Nanobody recognition of a cupin domain-containing protein

A surface that mixes exposed nonpolar side chains with charged groups and open backbone poses a double problem: a binder must cover the greasy parts while giving partners to the polar atoms it cuts off from water. The site considered here, on a cupin domain-containing protein from Thermoprotei, was of this kind and consisted mostly of loops.

Target sequence: MSRKEVRVVKVNDVDAVIPLMCDVKGFKVKRLITKGRENSDKLMLGVCFVEPRAKGYRWSFTDKDEVYYVLRGRLRLKWDGNAVEFSEGDAVYLPAGYSYELENLSDEEAVIVYVLTPPIE

Starting nanobody sequence: QVQLQESGGGLVQAGGSLRLSCAASGSINSDWFMGWYRQAPGKQREFVAISHGKDIFEAGSVKGRFTISRDNAKNTVYLQMNSLEPEDTAVYYCNVKNVDDSYWGQGTQVTVSA

Predicted starting complex, target first:
């Protein structure tokens, strides 16, 4: 029915909220491009803010891939006994099907852009 | 508006099983997240399990012991808890949410005796 349109979403116009998958202290997100608001039916994009040394954020998707791009900080991603570390300027591909856990390894706030396809909603 | 009715908590001996239910009323569909969190006395509320569409996610501490399932026709999420341990003692909260809204149940007590 309605036609898709170009949208600009300013990060300062979006409130930080608790992530959908897990309510763990120290993790907040701003969902910037969504299916419901921006009519984006193929991808979702947001920014995740992780307090210093915060850990224990866990999630899994059966059919959704994710990509991270790190704006600031140094983080660890764990899955199935594996771990990788990544930092500012790195991109991370998270295929569907694993159970992941994220941790901020630094004493400063970490900031990650995340893309999720297909979108949650 | 969404309202939640939880049931199934109680007292059980270690090694036993319980099944929690949470029935949601109002306008929800398969795109909503439905799941369970728990809070032990003096501790932060922690994630237990969540269902979204066909996806199921379980905390590492309960993986293999707890199973979440969902009946979309009844707008009801279940948590089958097997091999219960005293460390599972907590108030269990149903949570139903989407990108905009989040609703919590009143909580149901689960107590696992040694």
């Amino acid at each position: 029915m309605s036609r898709k349109e170009v949208r600009v979403v300013k990060v300062n116009d979006v409130d930080a909220v608790i992530p959908l998958m897990c309510d763990v202290k120290g993790f907040k997100v701003k969902r910037l491009i969504t299916k419901g608001r921006e009519n984006s039916d193929k991808l979702m994009l947001g920014v995740c803010f992780v307090e210093p040394r915060a850990k224990g954020y866990r999630w899994s998707f059966t059919d959704k891939d994710e990509v991270y791009y790190v704006l600031r900080g140094r983080l660890r991603l764990k899955w199935d006994g594996n771990a990788v570390e990544f930092s500012e300027g790195d991109a991370v591909y998270l295929p569907a099907g694993y159970s992941y856990e994220l941790e901020n390894l630094s004493d400063e706030e970490a900031v990650i852009v995340y893309v999720l396809t297909p979108p949650i909603e | 508006q969404v309202q939640l009715q939880e049931s199934g908590g109680g007292l059980v001996q270690a090694g036993g099983s319980l099944r929690l239910s949470c029935a949601a009323s109002g306008s929800i569909n398969s795109d909503w997240f439905m799941g369970w969190y728990r809070q032990a006395p003096g501790k932060q509320r922690e994630f237990v399990a969540i269902s979204h569409g066909k996806d199921i996610f379980e905390a590492g501490s309960v993986k293999g012991r707890f199973t979440i399932s969902r009946d979309n026709a009844k707008n009801t999420v279940y948590l089958q808890m097997n091999s219960l341990e005293p460390e599972d003692t907590a108030v269990y909260y149903c949570n139903v949410k989407n990108v905009d809204d989040s609703y919590w149940g009143q909580g149901t007590q689960v107590t696992v005796s040694a």

All structures and binding outcomes were computational estimates, and none was measured. Residues are numbered sequentially along each chain, without an antibody numbering scheme.

In the starting model, the nanobody met the target's L20–D23 loop with both CDR and framework residues. CDR2 also lay along target S60–D63, while CDR1 reached the target's terminal I120 and E121. Each variant was made from, and compared with, the parent sequence, meaning the best design up to that point.

1. F57P, in CDR2, was predicted to be neutral and was not kept. The phenylalanine had rested against target S60, whereas proline only grazed target R58. The nanobody shifted, losing the backbone hydrogen bond from its V99 to target R31, while its N29 and D31 found polar partners in target E121 and K64. These gains may have offset the losses.

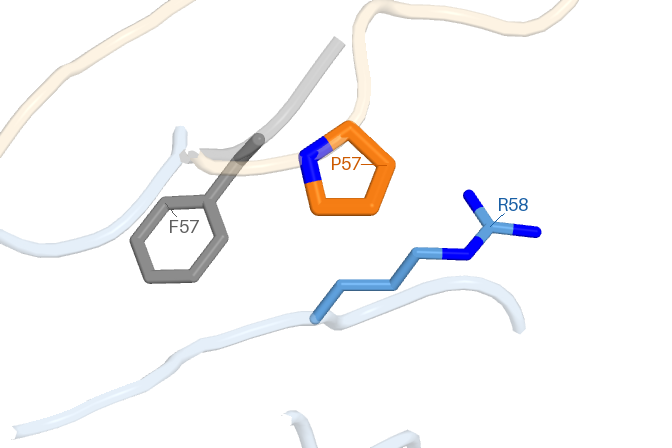
F57P near target R58, with the old binder laid onto the new pose (old side chain gray, new side chain orange, target residues blue). These views use one predicted model apiece and draw its polar contacts as dashes; some don't hold up in repeat predictions, and the text doesn't count them.

2. With A59Y+K97R, the modelled interaction became stronger, and both mutations entered the parent sequence. In CDR2, tyrosine reached target V24, where alanine had made no lasting contact. In CDR3, arginine lay against target L20 and hydrogen-bonded to its backbone, as lysine had. Framework residues Y37 and F47 also gained contacts with target D23. This variant alone could not apportion credit between the mutations.

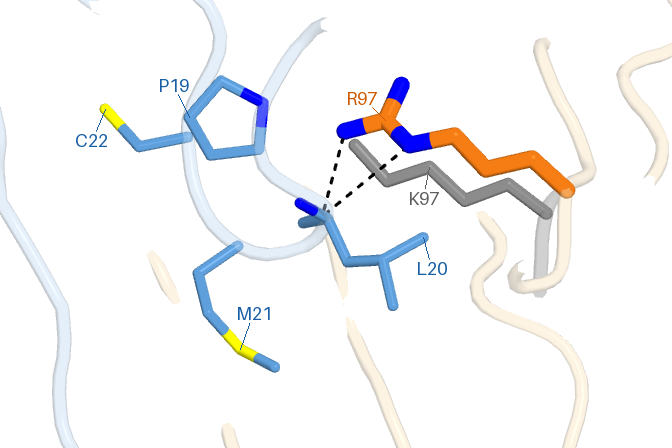
K97R beside target P19, L20, M21 and C22.

3. R97I made predicted binding much weaker, so arginine stayed. Isoleucine's side chain could not donate a hydrogen bond to the backbone of target L20, and its short, branched shape may have fitted poorly. The variant could not be placed reliably on the target, leaving this explanation an inference.

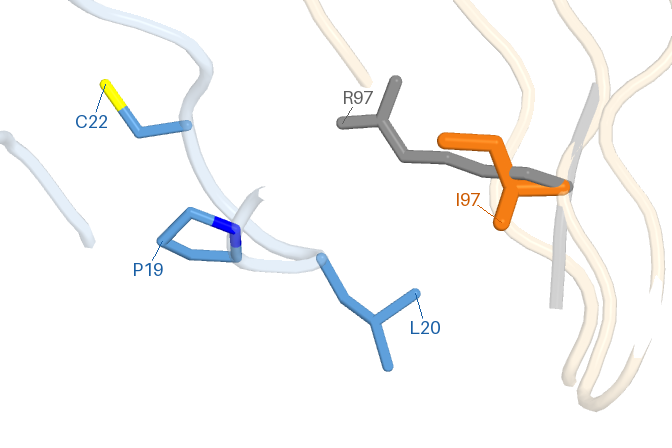
R97I laid onto the parent's pose, with target P19, L20 and C22.

4. Y59N left the modelled interaction about as strong as before, and tyrosine was retained. Asparagine still touched target V24. Elsewhere, the CDR2 backbone gained hydrogen bonds to target S60 and T62, while binder D55 lost its bond to the T62 side chain. An aromatic ring thus appeared dispensable at position 59.

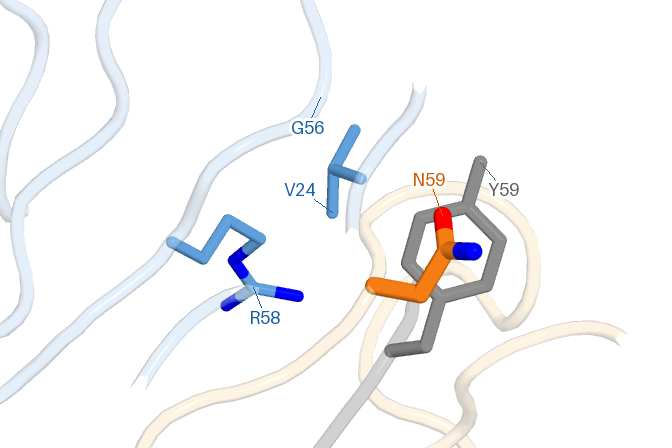
Y59N with target V24, G56 and R58.

5. D55L, in CDR2, was predicted to be strongly deleterious and was discarded. Aspartate had lain against target F61 and hydrogen-bonded to both the backbone and side chain of target T62. Leucine removed a negative charge near target D63, but yielded no dependable model of the complex. The hydrogen bonds probably mattered more than any relief of repulsion.

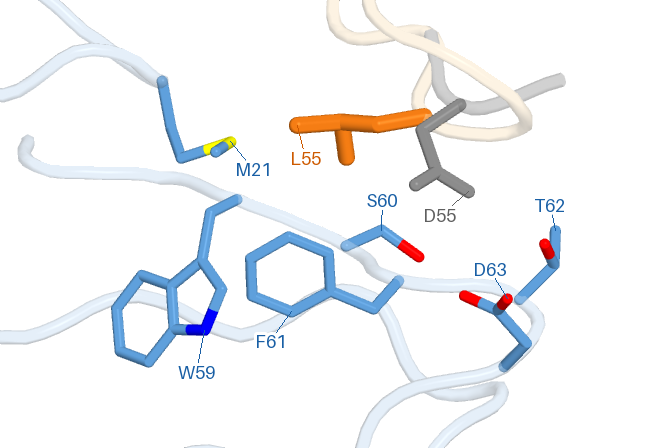
D55L laid onto the parent's pose, with target F61, T62 and D63.

6. Predicted binding was also far weaker with I50Y, which was rejected. This CDR2 isoleucine had made a nonpolar contact with target M21. No reliable arrangement emerged with tyrosine, whose larger ring and polar tip may have been hard to accommodate against the methionine.

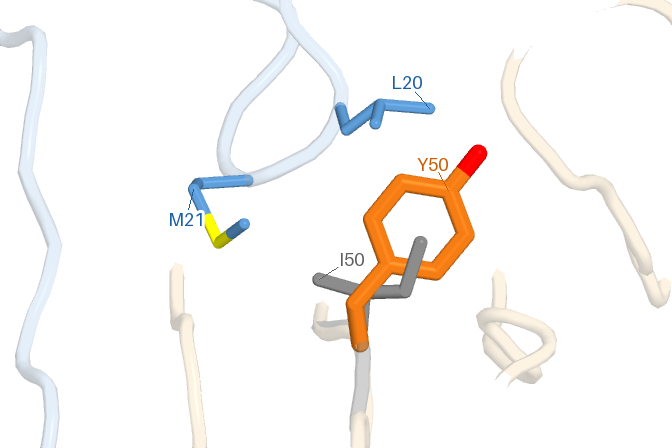
I50Y laid onto the parent's pose, with target L20 and M21.

7. F33Y, in CDR1, was predicted to be beneficial and joined the parent sequence. The ring still covered target L20, M21 and I120, and the added hydroxyl hydrogen-bonded to target E121. Binder I56 and E58 also formed backbone-to-backbone hydrogen bonds with target S60 and R58, respectively. Tyrosine seemed well suited to a nonpolar patch with a carboxylate at its edge.

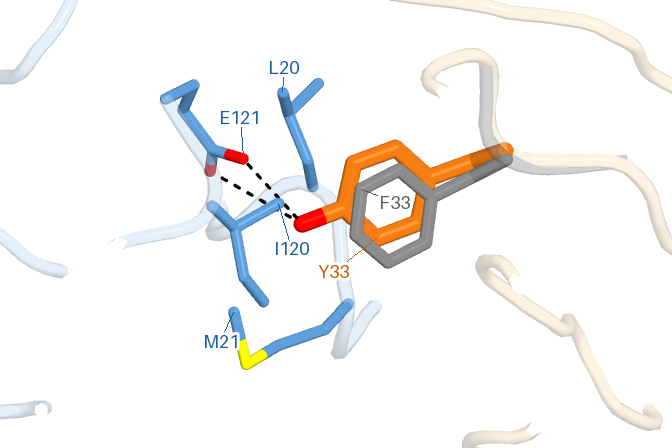
F33Y among target L20, M21, I120 and E121.

8. The modelled interaction became weaker with E58D, and this CDR2 mutation was dropped. Like glutamate, aspartate lay against target R58 and paired with its backbone, and it even added a salt bridge to that residue. The contacts did not explain the result, which showed that an extra ion pair need not improve a prediction.

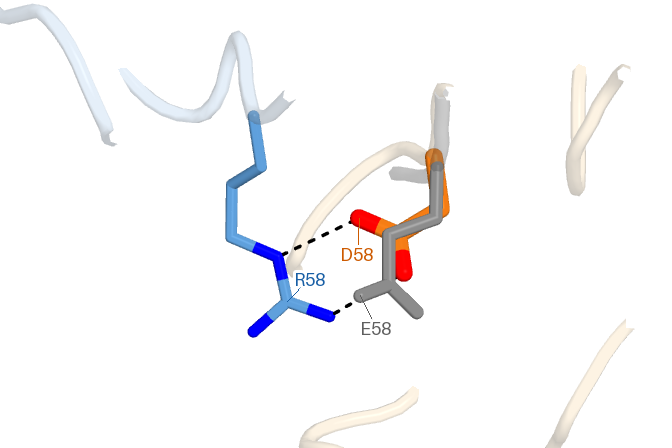
Binder E58D beside target R58.

9. Y33Q weakened predicted binding greatly, and the parent sequence was unchanged. Glutamine could in principle have donated a hydrogen bond to target E121, but it lacked the broad ring that had covered target L20, M21 and I120. With no trustworthy placement found, polarity alone appeared insufficient here.

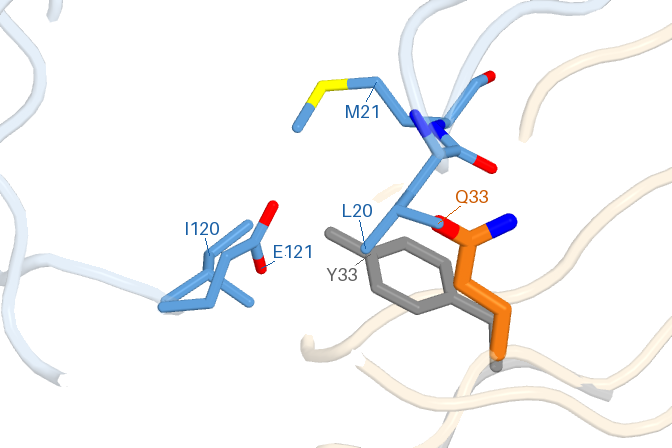
Y33Q laid onto the parent's pose, with target L20, M21, I120 and E121.

10. For D55V, the modelled interaction was much weaker, so aspartate remained. Valine's side chain could not accept the hydrogen bond from the backbone of target T62, and the binding geometry became uncertain. Since leucine had fared similarly, loss of polarity was a likelier cause than side-chain size.

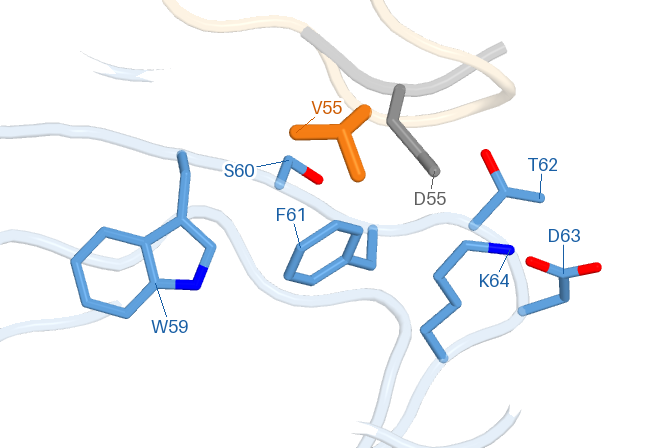
D55V laid onto the parent's pose, with target F61, T62, D63 and K64.

11. E58N strengthened predicted binding and was carried forward. Whereas glutamate had engaged target R58, asparagine hydrogen-bonded to the backbones of target M21 and S60 and rested against target W59. Its neighbours readjusted: binder D55 gained a bond to the backbone of target D63, binder I56 traded its backbone pairing for contact with target F61, and binder F57 left target M21 and W59. An amide can both donate and accept hydrogen bonds, which may explain why asparagine bridged these target loops when neither acidic residue had.

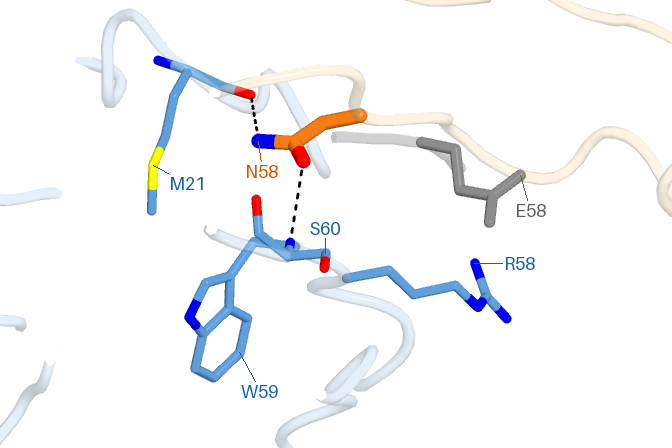
E58N among target M21, R58, W59 and S60.

12. The reversion R97K was predicted to be highly deleterious and was not adopted. Lysine still touched target L20 but no longer bonded to its backbone, and binder D55 lost contacts with target F61 and T62. Lysine had made that backbone bond in the starting design, so the advantage of arginine's longer reach may have depended on how the nanobody now sat.

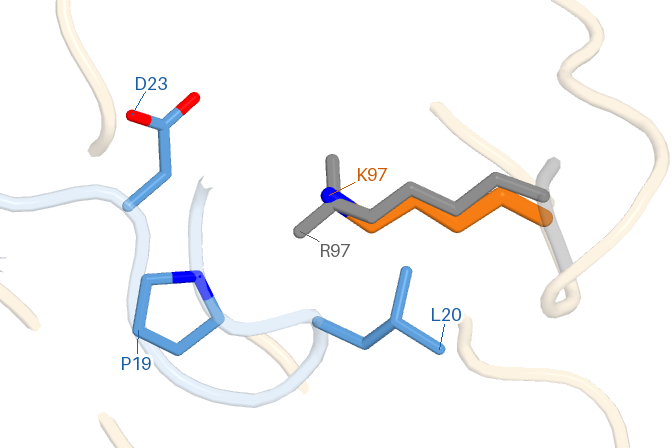
R97K with target P19, L20 and D23.

13. V99I, in CDR3, made the modelled interaction much weaker, and valine was kept. In this parent, valine lay against target E121, whereas isoleucine met target R31. Over in CDR2, D55 lost hydrogen bonds to target T62 and D63 and a salt bridge to target K64. The extra carbon may have disturbed the seating of the wider interface.

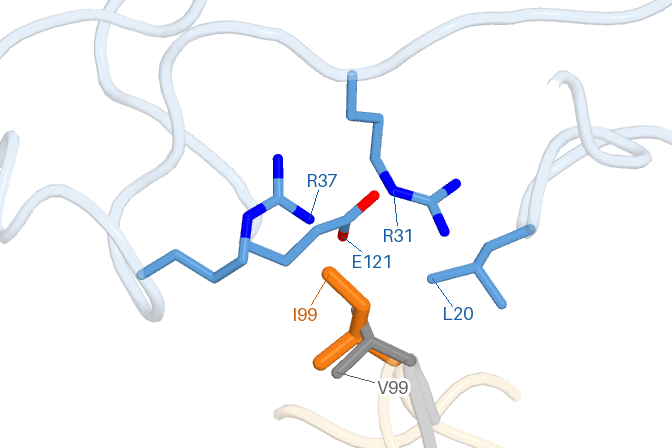
V99I with target L20, R31, R37 and E121.

14. Predicted binding fell sharply with N58Y+D100K, and neither mutation was retained. The nanobody took up a different orientation, in which Y58 had no stable contact to replace asparagine's bridge between target M21 and S60. CDR3 position 100 had no steady target partner before or after. Loss of the bridge was a plausible cause, but the charge reversal could not be excluded.

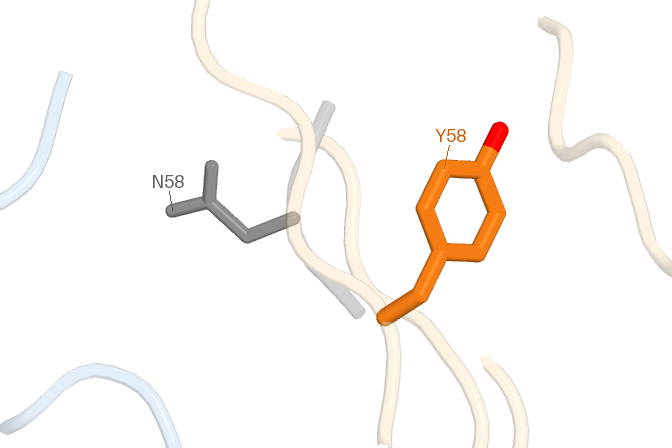
N58Y, with the old binder laid onto the new pose.

15. Y33T was predicted to be strongly deleterious and was set aside. The nanobody bound differently in the model, with threonine only brushing target L20. Although it carried a hydroxyl, threonine was presumably too short to cover target M21 and reach target E121.

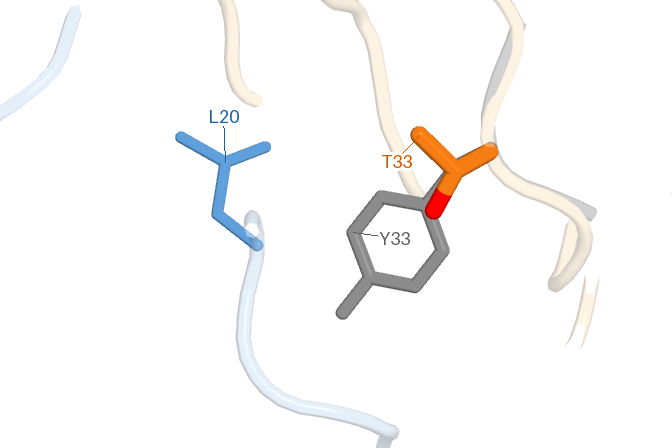
Y33T near target L20, with the old binder laid onto the new pose.

16. With the reversion Y33F, the modelled interaction became far weaker, so tyrosine stayed. Phenylalanine covered target L20, M21 and I120 but could not hydrogen-bond to target E121. The nanobody shifted, bringing its acidic D31 near that glutamate and costing its D55 the bonds to target D63 and K64. Together with variant 7, this pointed to the value of the ring's hydroxyl.

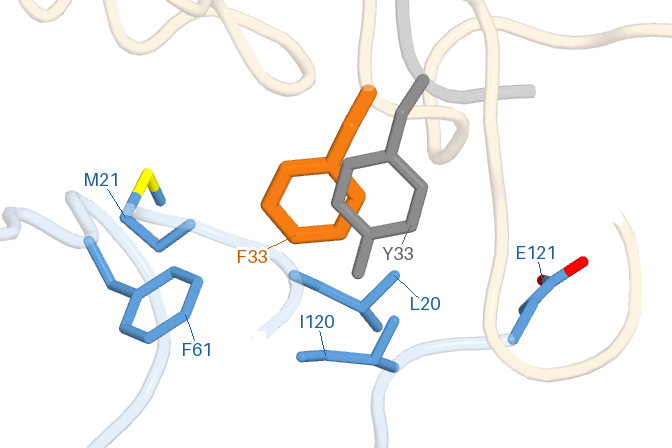
Y33F among target L20, M21, F61, I120 and E121.

17. Y33R+V99E gave much weaker predicted binding and left the parent sequence in place. No credible complex was obtained. Arginine removed the aromatic cover from target L20 and M21, while glutamate put a negative charge where valine had touched target E121. Either or both could have been responsible.

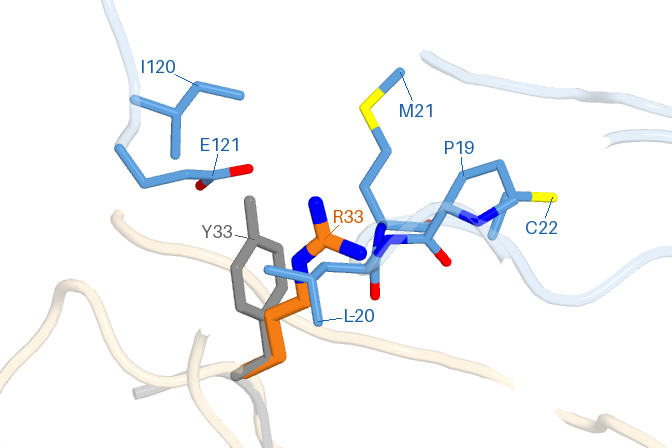
Y33R laid onto the parent's pose, with target L20, M21, I120 and E121.

The best design was variant 11, which carried F33Y+E58N+A59Y+K97R. Its interface was modelled with confidence, and its predicted binding was far stronger than that of the starting nanobody.

Final sequence: QVQLQESGGGLVQAGGSLRLSCAASGSINSDWYMGWYRQAPGKQREFVAISHGKDIFNYGSVKGRFTISRDNAKNTVYLQMNSLEPEDTAVYYCNVRNVDDSYWGQGTQVTVSA

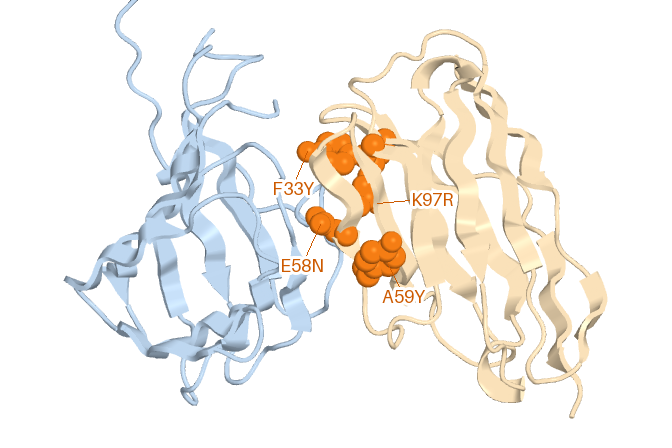
The final complex, with the target pale blue, the nanobody pale orange and the side chains that differ from the start as orange spheres.

Overall, the predictions favored a binder that covered the target's L20, M21 and I120 while hydrogen-bonding to the surrounding loop backbone. Binder positions 33, 55, 58 and 97 carried much of this interface. The preferred residues were tyrosine at 33, with a ring for the nonpolar patch and a hydroxyl for target E121; aspartate at 55, for the target's T62–K64 loop; asparagine at 58, linking the backbones of target M21 and S60; and arginine at 97, donating to the backbone of target L20. Aliphatic I50 and V99 completed the binder's packing, along with Y37, F47, H52 and I56, which were never varied. Binder positions 57 and 59 tolerated the single substitutions tried.

The predictions disfavored nonpolar residues at binder position 55, acidic ones at 58, shorter side chains at 97, added bulk at 50 or 99, and loss of either the ring or the hydroxyl at 33. Well-placed hydrogen bonds and a close fit appeared to be better guides at this site than simple charge matching.